# Designing an antibody Fv against a BIG2 domain-containing protein

The target is a BIG2 domain-containing protein from Actinomycetes.

Target sequence: MRSDTESASTITVTGPKDPIAKGDHVTLTATGDQIGGDNTAPFTIPVADPASHVWTSSDPKVASVDRSTGALTAHRPGTVTVSVTSGGVTGSAQVVVQ

Starting antibody Fv, heavy chain then light chain: VH: EVQLVQSGAEVKKPGASVKVSCKASGYTFTVGLMYWVRQAPGQGLEWIGEIAPPDGFANFNEKFKSRATLTVDTSTSTAYLELSSLRSEDTAVYYCARDYRDIYWGQGTLVTVSS VL: DIQMTQSPSSLSASVGDRVTITCKASQNVFNLVAWFQQKPGKAPKGLIRSTTTLLSGVPSRFSGSGSGTDFTLTISSLQPEDFATYYCQQEMDDPDTFGQGTKVEIK

Predicted complex (target, then binder):
Amino acid sequence: MRSDTESASTITVTGPKDPIAKGDHVTLTATGDQIGGDNTAPFTIPVADPASHVWTSSDPKVASVDRSTGALTAHRPGTVTVSVTSGGVTGSAQVVVQ
Amino acid sequence: EVQLVQSGAEVKKPGASVKVSCKASGYTFTVGLMYWVRQAPGQGLEWIGEIAPPDGFANFNEKFKSRATLTVDTSTSTAYLELSSLRSEDTAVYYCARDYRDIYWGQGTLVTVSS
Amino acid sequence: DIQMTQSPSSLSASVGDRVTITCKASQNVFNLVAWFQQKPGKAPKGLIRSTTTLLSGVPSRFSGSGSGTDFTLTISSLQPEDFATYYCQQEMDDPDTFGQGTKVEIK
Repeated sequence: MRSDTESASTITVTGPKDPIAKGDHVTLTATGDQIGGDNTAPFTIPVADPASHVWTSSDPKVASVDRSTGALTAHRPGTVTVSVTSGGVTGSAQVVVQ
Repeated sequence: EVQLVQSGAEVKKPGASVKVSCKASGYTFTVGLMYWVRQAPGQGLEWIGEIAPPDGFANFNEKFKSRATLTVDTSTSTAYLELSSLRSEDTAVYYCARDYRDIYWGQGTLVTVSS
Repeated sequence: DIQMTQSPSSLSASVGDRVTITCKASQNVFNLVAWFQQKPGKAPKGLIRSTTTLLSGVPSRFSGSGSGTDFTLTISSLQPEDFATYYCQQEMDDPDTFGQGTKVEIK
């Protein structure tokens, strides 16, 4: 399985499944799904080039995220969408702060 | 043992800037928030802002937003507050505090602004 | 900004008394209220977070209650070391705001 840079068809972001609290620190992960080879279903690969990632939060006052690493810090109650764009493809997940 | 040790007292003239340091030990610096509060003589507590050490994102009380800067240096586990364009009403004890599960406060830094 | 209004502003009490301090928020802060103790010339000391959660090393005579907009700090049997000023703080929304303080003095 290659861990080098690949052009993913979709990006899946994995974050905390339960609400997190003020001051919590979690690192979100991104996996690319390759579609196109002989695969009848996508398979997961690591997104290999962190320098090409751009992590963003829809509201950094609720939860901020390191643009390179996906390290998220919870600030205030609310719900945010945390997104990563790599190679022109964007994936996202919701994070709830309570 | 969690400790927040702040820099020493400062005397400044109006219009100057001050930079207060807060060195953390006894916990993982990148976990939790660091916030800053001041207390003018004989007065209550006033929140200045907070910073997330992993990404450096800071939120500010609007009152201070144009004059305050919060930064961290994770290599030294130190947080900084810089306040510019000082006025006499900025005379206060400035505290850092760490907010994660427990809440710990630094010992305070007296900043005196006088002509 | 969310205003936190404490009452009373001061009180006199004797060792052994039950002391109750209230804090009212100008809008819903859920349970996101902390309580602090401060003695003259000292940094504040955390007592309670999230309305009811006692912080490490805080004696069990301290307790907190409330929700929404009305919050209470109770000291069940006042001790000599409890004469201080007490503050509530909301952490729901920026800026964090503190009550104006309640000074507890020896009767």

Nothing here was measured in a laboratory: the structures are computed, and each effect was judged by how a structure prediction model scored the interface. Residues are numbered sequentially along each chain.

## Heavy-chain D55 and Y100: the CDR-H2 and CDR-H3 loops

Round 1 tested heavy-chain D55S in CDR-H2, replacing an acid with a small hydroxyl side chain. The mutation is predicted to impair binding, so the template stayed as it was. D55 had hydrogen-bonded to target S64 and rested against target V65 and D66. S55 could not be placed with confidence in the model. The shorter, uncharged side chain probably could not replace what the aspartate supplied.

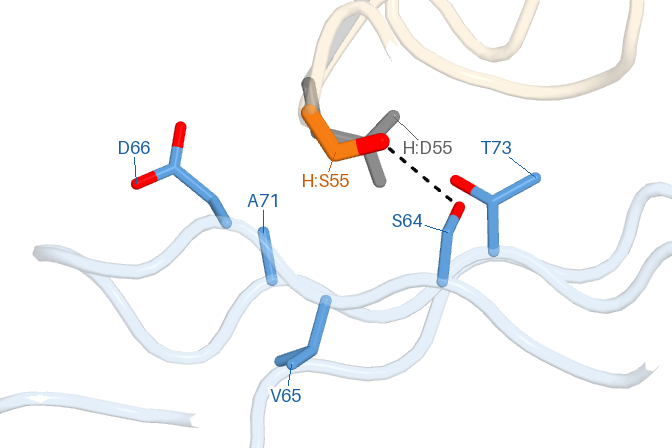
Heavy-chain D55S, with the old side chain in gray, the new one in orange and target residues S64, V65, D66, A71 and T73 in blue. Throughout, dashed lines are the polar contacts of just the one model drawn; the discussion ignores those that don't recur across predictions.

Round 2 tested heavy-chain Y100E in CDR-H3, exchanging an aromatic ring for an acid. Predicted affinity falls sharply, and the mutation was dropped. Y100 had lain against target G23, next to the acidic target residue D24. E100 had no reliable position in the model. A likely reason is that a negative charge is unwelcome so close to D24, while the ring's contact surface is also lost.

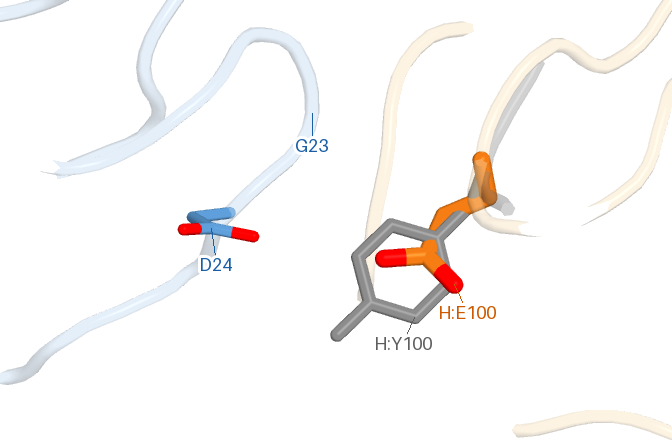
Heavy-chain Y100E, laid onto the earlier design's pose, near target G23 and D24.

## Light-chain position 32: the CDR-L1 contact

Round 3 tested light-chain L32F in CDR-L1, trading one hydrophobic side chain for a larger, aromatic one. Predicted binding is essentially unchanged, and the template was kept. L32 had touched target P77; F32 kept that contact and reached target Q98 as well. Elsewhere, heavy-chain Y100 gained a hydrogen bond to target D24 and light-chain E91 a salt bridge with target K22. Against that, heavy-chain E50 lost its salt bridge with K22, and heavy-chain D55 and F57 each gave up a packing contact. These gains and losses may have roughly cancelled.

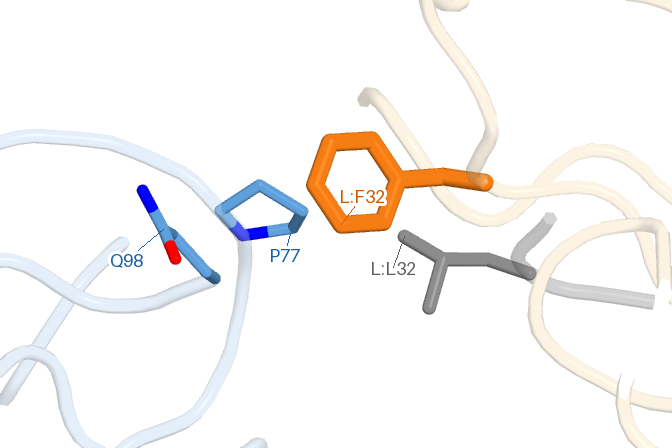
Light-chain L32F beside target P77 and Q98.

Round 4 tested light-chain L32K at the same position, introducing a long, positively charged side chain. This variant is predicted to bind more tightly, and it became the new template. K32 still lay against target P77 and also hydrogen-bonded to the backbone of target Q98. The Y100 and E91 gains seen with F32 appeared here too, so they do not set the two variants apart. The lysine's combination of reach and polarity plausibly does, since phenylalanine touched Q98 without a hydrogen bond.

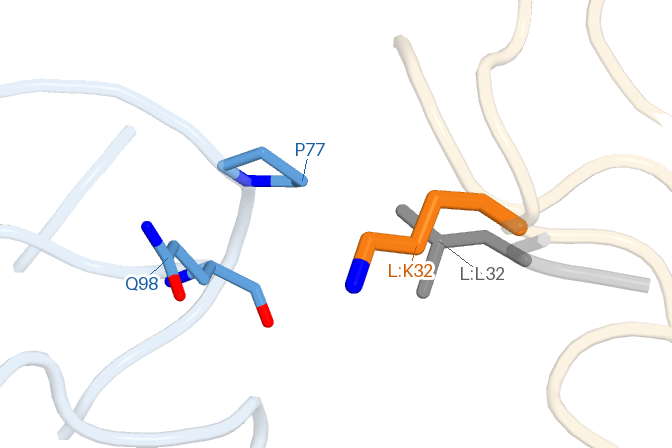
Light-chain L32K beside target P77 and Q98.

## Heavy-chain position 54 and light-chain CDR-L3: around H25 and R76

Round 5 combined heavy-chain P54S in CDR-H2 with light-chain D96L in CDR-L3. Together they are predicted to improve binding, and both were carried forward. P54 had only packed against target H25; S54 kept that contact and added hydrogen bonds to target H25 and T73. At position 96, a salt bridge with target R76 gave way to packing against the same residue. Heavy-chain Y35 gained contacts with target K22, while E50 lost its salt bridge there and E91 its backbone hydrogen bond to R76. The new polar contacts of S54 may have helped, but the pair does not show which mutation mattered.

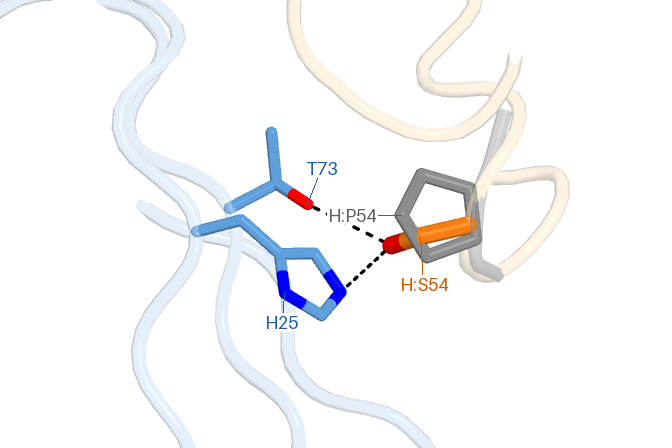
Heavy-chain P54S near target H25 and T73.

Round 6 paired two light-chain CDR-L3 mutations, D94G and L96I. Predicted binding is weaker, and the template did not change. D94 had formed a salt bridge with target R76, whereas G94 hardly met that residue. L96 had packed against R76, but I96 held no lasting contact with the target. Heavy-chain D55, F57 and N59 picked up new contacts, evidently without making up the difference. Losing the negative charge opposite R76 is a plausible cause, though the two mutations were not separated.

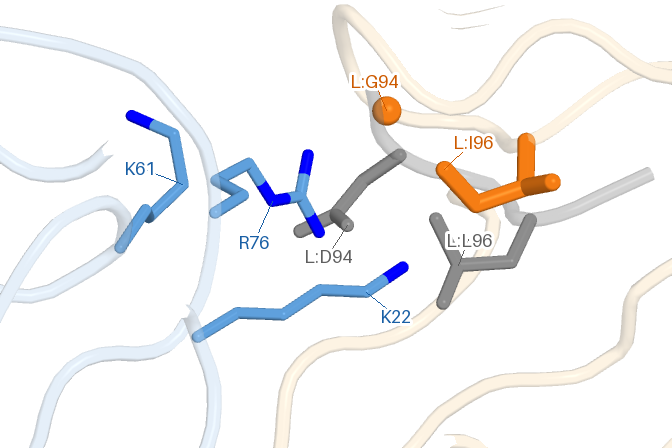
Light-chain D94G and L96I near target K22, K61 and R76.

Round 7 tested light-chain L96Y alone, putting a bulky aromatic ring in place of leucine. The variant is predicted to bind more weakly, and L96 was retained. Y96 still rested against target R76, and two salt bridges appeared nearby: heavy-chain R101 with target D24, and light-chain D93 with R76. However, heavy-chain E50 lost its salt bridge with R76, S54 its hydrogen bond to H25, and Y35 its packing on K22. The larger side chain may have disturbed its surroundings, since its own contact survived.

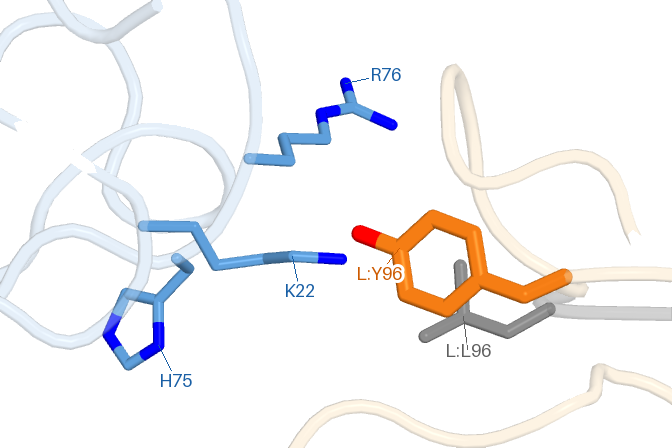
Light-chain L96Y near target K22, H75 and R76.

Round 8 tested heavy-chain S54G, which removes the side chain at position 54. Predicted affinity stays about level, and the serine was kept. S54 had hydrogen-bonded to target H25 and T73; G54 made only slight contact with H25 and D66. Heavy-chain V31 now packed against H25, while Y35 lost its packing on K22. The contact from V31 may have compensated in part, and the result suggests that the serine's hydrogen bonds were worth little on their own.

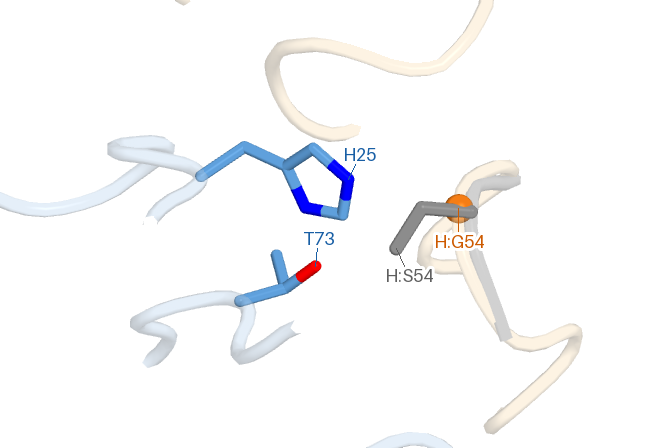
Heavy-chain S54G near target H25 and T73.

## Heavy-chain CDR-H3 and light-chain CDR-L3: facing D24, K22 and R76

Round 9 combined heavy-chain Y100D with light-chain D94Y. Predicted binding is much weaker, and neither mutation was kept. D100 placed a negative charge close to the like-charged target D24, where the tyrosine had packed against G23. Y94 gave up the salt bridge with target R76, but packed against K61 and R76 and hydrogen-bonded to the backbone of K61. Light-chain D93 formed its own salt bridge with R76, while E50 lost one. Repulsion at D24 is the simplest explanation and agrees with the Y100E result, although D94Y was not tested alone.

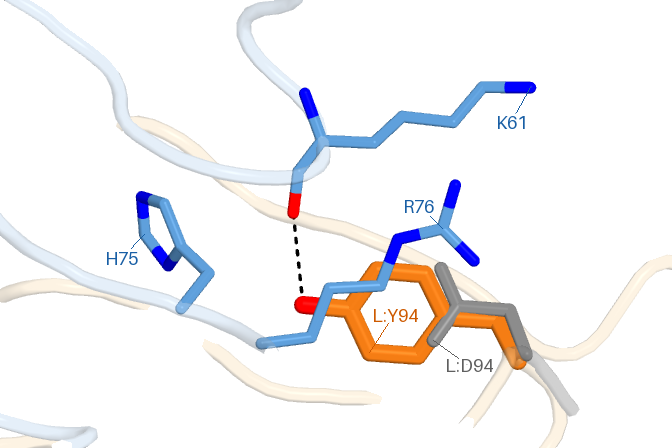
Light-chain D94Y near target K61, H75 and R76.

Round 10 combined heavy-chain D99G in CDR-H3 with light-chain L96Y. The pair is predicted to impair binding severely, so the template stood. D99 had formed a salt bridge with target K22, and L96 had packed against R76; neither replacement could be positioned with confidence. L96Y alone, on this same template, had caused a smaller predicted loss. That suggests D99G added to the damage, perhaps because glycine has no side chain to offer K22.

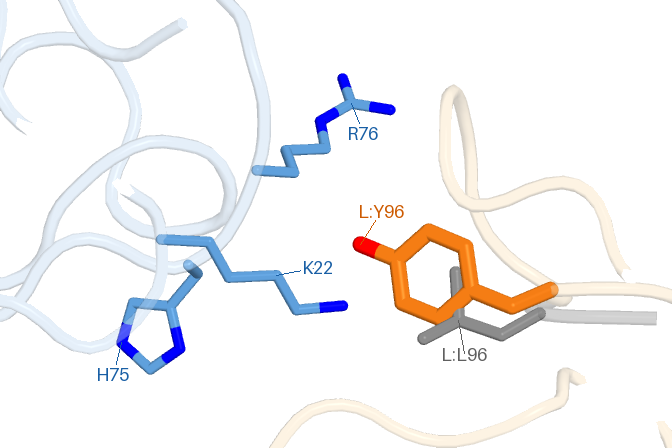
Light-chain L96Y near target K22, H75 and R76.

Round 11 tested heavy-chain D99I, replacing the acid with a branched hydrophobic side chain. Predicted affinity rises, and I99 entered the template. The salt bridge with target K22 was exchanged for packing against the same lysine. Light-chain E91 likewise went from a salt bridge with K22 to packing on it, and heavy-chain V31 gained contact with H25. Lysine has a long hydrocarbon stretch beneath its charge, so a hydrophobic neighbor can suit it, especially with acidic E50 still on hand.

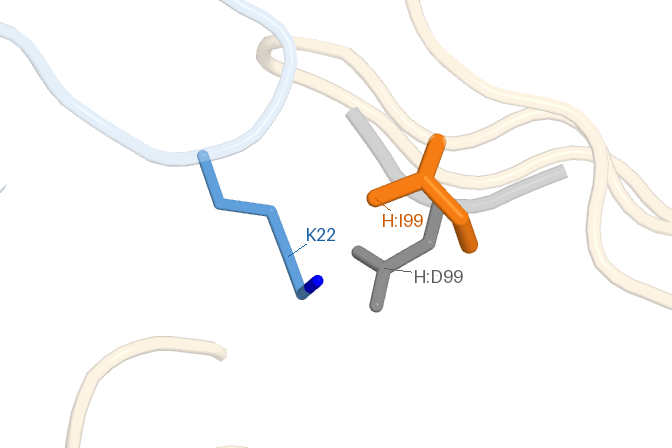
Heavy-chain D99I beside target K22.

## Heavy-chain G32: the CDR-H1 backbone contact and its neighbors

Round 12 tested heavy-chain G32D in CDR-H1, adding an acidic side chain where there had been none. The variant is predicted to bind more weakly, and the glycine stayed. The backbone of G32 had hydrogen-bonded to the backbone of target G23. With D32 that bond was gone, leaving only faint contact with G23 and T73, and heavy-chain Y100 no longer packed on G23. The added side chain probably interfered with the close backbone approach.

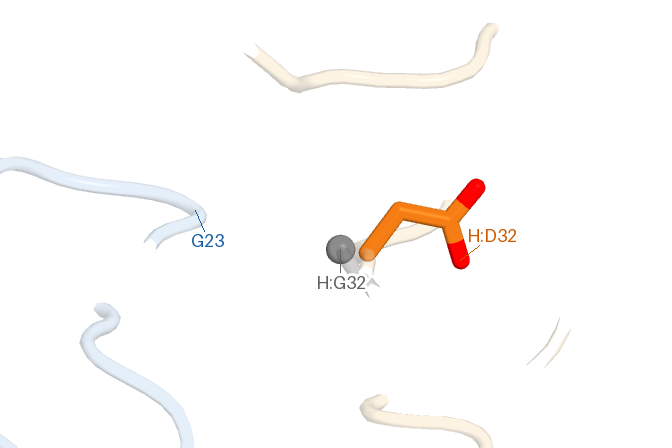
Heavy-chain G32D near target G23.

Round 13 combined heavy-chain G32Q with heavy-chain F57V in CDR-H2. Predicted binding is far weaker, and the template was left alone. F57 had spread across target P60, K61 and S64, and G32 had held its backbone bond to G23. Neither new side chain had a dependable place in the model. Valine offers less surface than phenylalanine, and glutamine adds bulk at position 32; either could contribute, and the round cannot apportion the loss.

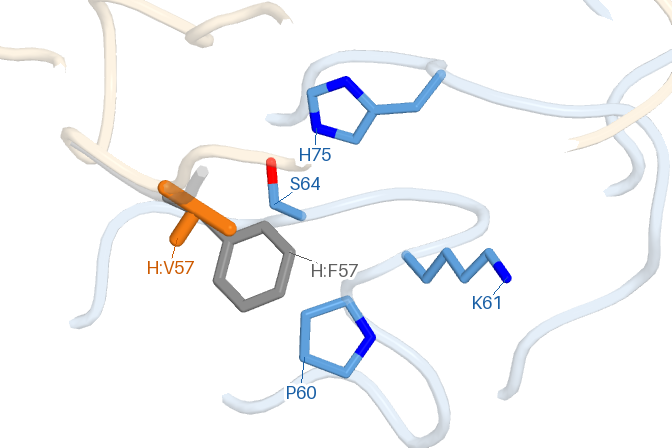
Heavy-chain F57V near target P60, K61, S64 and H75.

Round 14 combined heavy-chain G32N with heavy-chain S54N. Together they are predicted to weaken binding, and both were set aside. N32 lost the backbone bond to target G23 and only grazed T73. N54 fared better in its contacts, packing against target H25 and hydrogen-bonding to the backbone of A71. The loss at G32 is the likelier cause, given what G32D did alone, but S54N was never isolated.

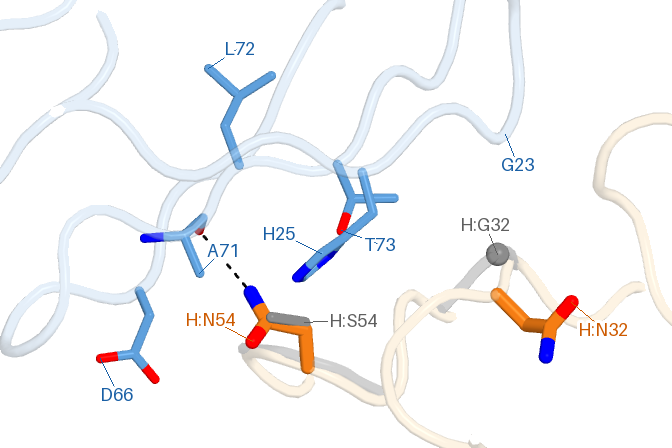
Heavy-chain S54N and G32N near target G23, H25, D66, A71, L72 and T73.

Round 15 combined heavy-chain Y100H with light-chain L96D. Predicted affinity is nearly the same, so the template was not replaced. Y100 had packed against target G23 and D24, whereas H100 made only light contact with K22, G23 and D24. D96 formed a salt bridge with K22, and light-chain R49 hydrogen-bonded to that lysine's backbone, but G32 lost its bond to G23. The new polar contacts may have offset the weaker ones, though the pair leaves this open.

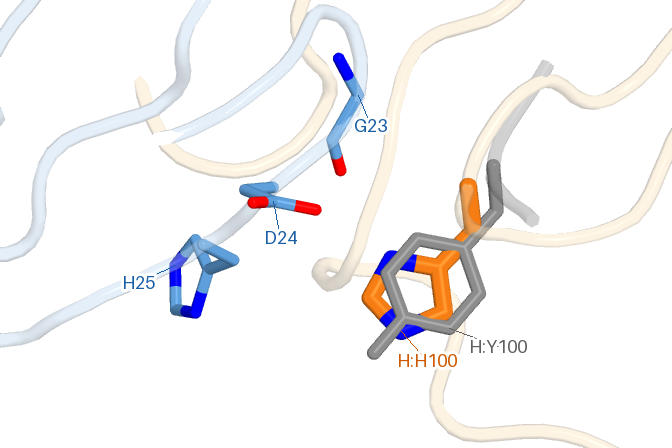
Heavy-chain Y100H near target G23, D24 and H25.

## The best design

The best design is the template from round 11. It carries heavy-chain P54S and D99I and light-chain L32K and D96L, and its predicted binding is much stronger than that of the starting antibody.

Final design, heavy chain then light chain: VH: EVQLVQSGAEVKKPGASVKVSCKASGYTFTVGLMYWVRQAPGQGLEWIGEIAPSDGFANFNEKFKSRATLTVDTSTSTAYLELSSLRSEDTAVYYCARIYRDIYWGQGTLVTVSS VL: DIQMTQSPSSLSASVGDRVTITCKASQNVFNKVAWFQQKPGKAPKGLIRSTTTLLSGVPSRFSGSGSGTDFTLTISSLQPEDFATYYCQQEMDDPLTFGQGTKVEIK

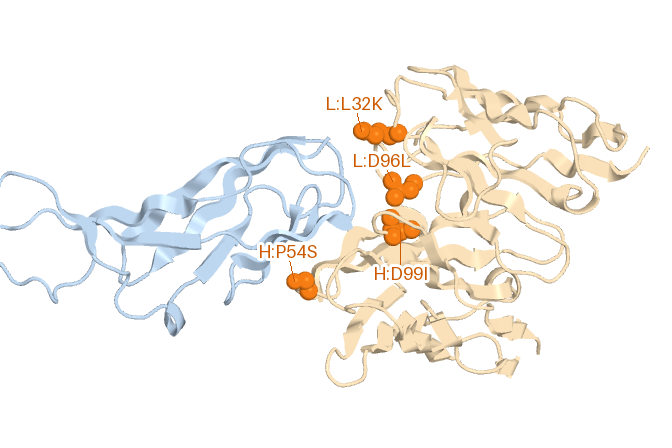
The whole final complex, with the target in pale blue, the binder in pale orange and the side chains that differ from the start as orange spheres.

## What this target wants from a binder

The predictions favor a compact heavy-chain CDR-H1 that lets the backbone of G32 meet target G23. Aspartate there was unfavorable alone, and glutamine and asparagine appeared only in weaker pairs, so added side chains are best avoided.

Beside target G23 and D24, heavy-chain position 100 favors tyrosine. Acids look like a poor choice: glutamate was strongly unfavorable alone, and aspartate was in a similarly poor pair. Histidine appeared only in a pair that made little difference.

Target K22 seems to accept a hydrophobic partner at heavy-chain position 99, where isoleucine outperformed aspartate. Glycine looks unsuitable, though it was tested only alongside L96Y. Target R76 is met by acidic heavy-chain E50 and light-chain D94. E50 was never varied, and both replacements of D94 came in weaker pairs, so keeping these acids is the cautious choice.

On the light chain, position 32 favors lysine, which can rest on target P77 and hydrogen-bond to the backbone of Q98. At position 96, tyrosine is disfavored, while the choice between leucine and aspartate remains unsettled.

In CDR-H2, the predictions support keeping D55 for target S64. F57 offers broad contact with P60, K61 and S64, but its value was tested only together with G32Q. Position 54 is more forgiving: serine and glycine performed alike, and serine's advantage over proline was never separated from D96L.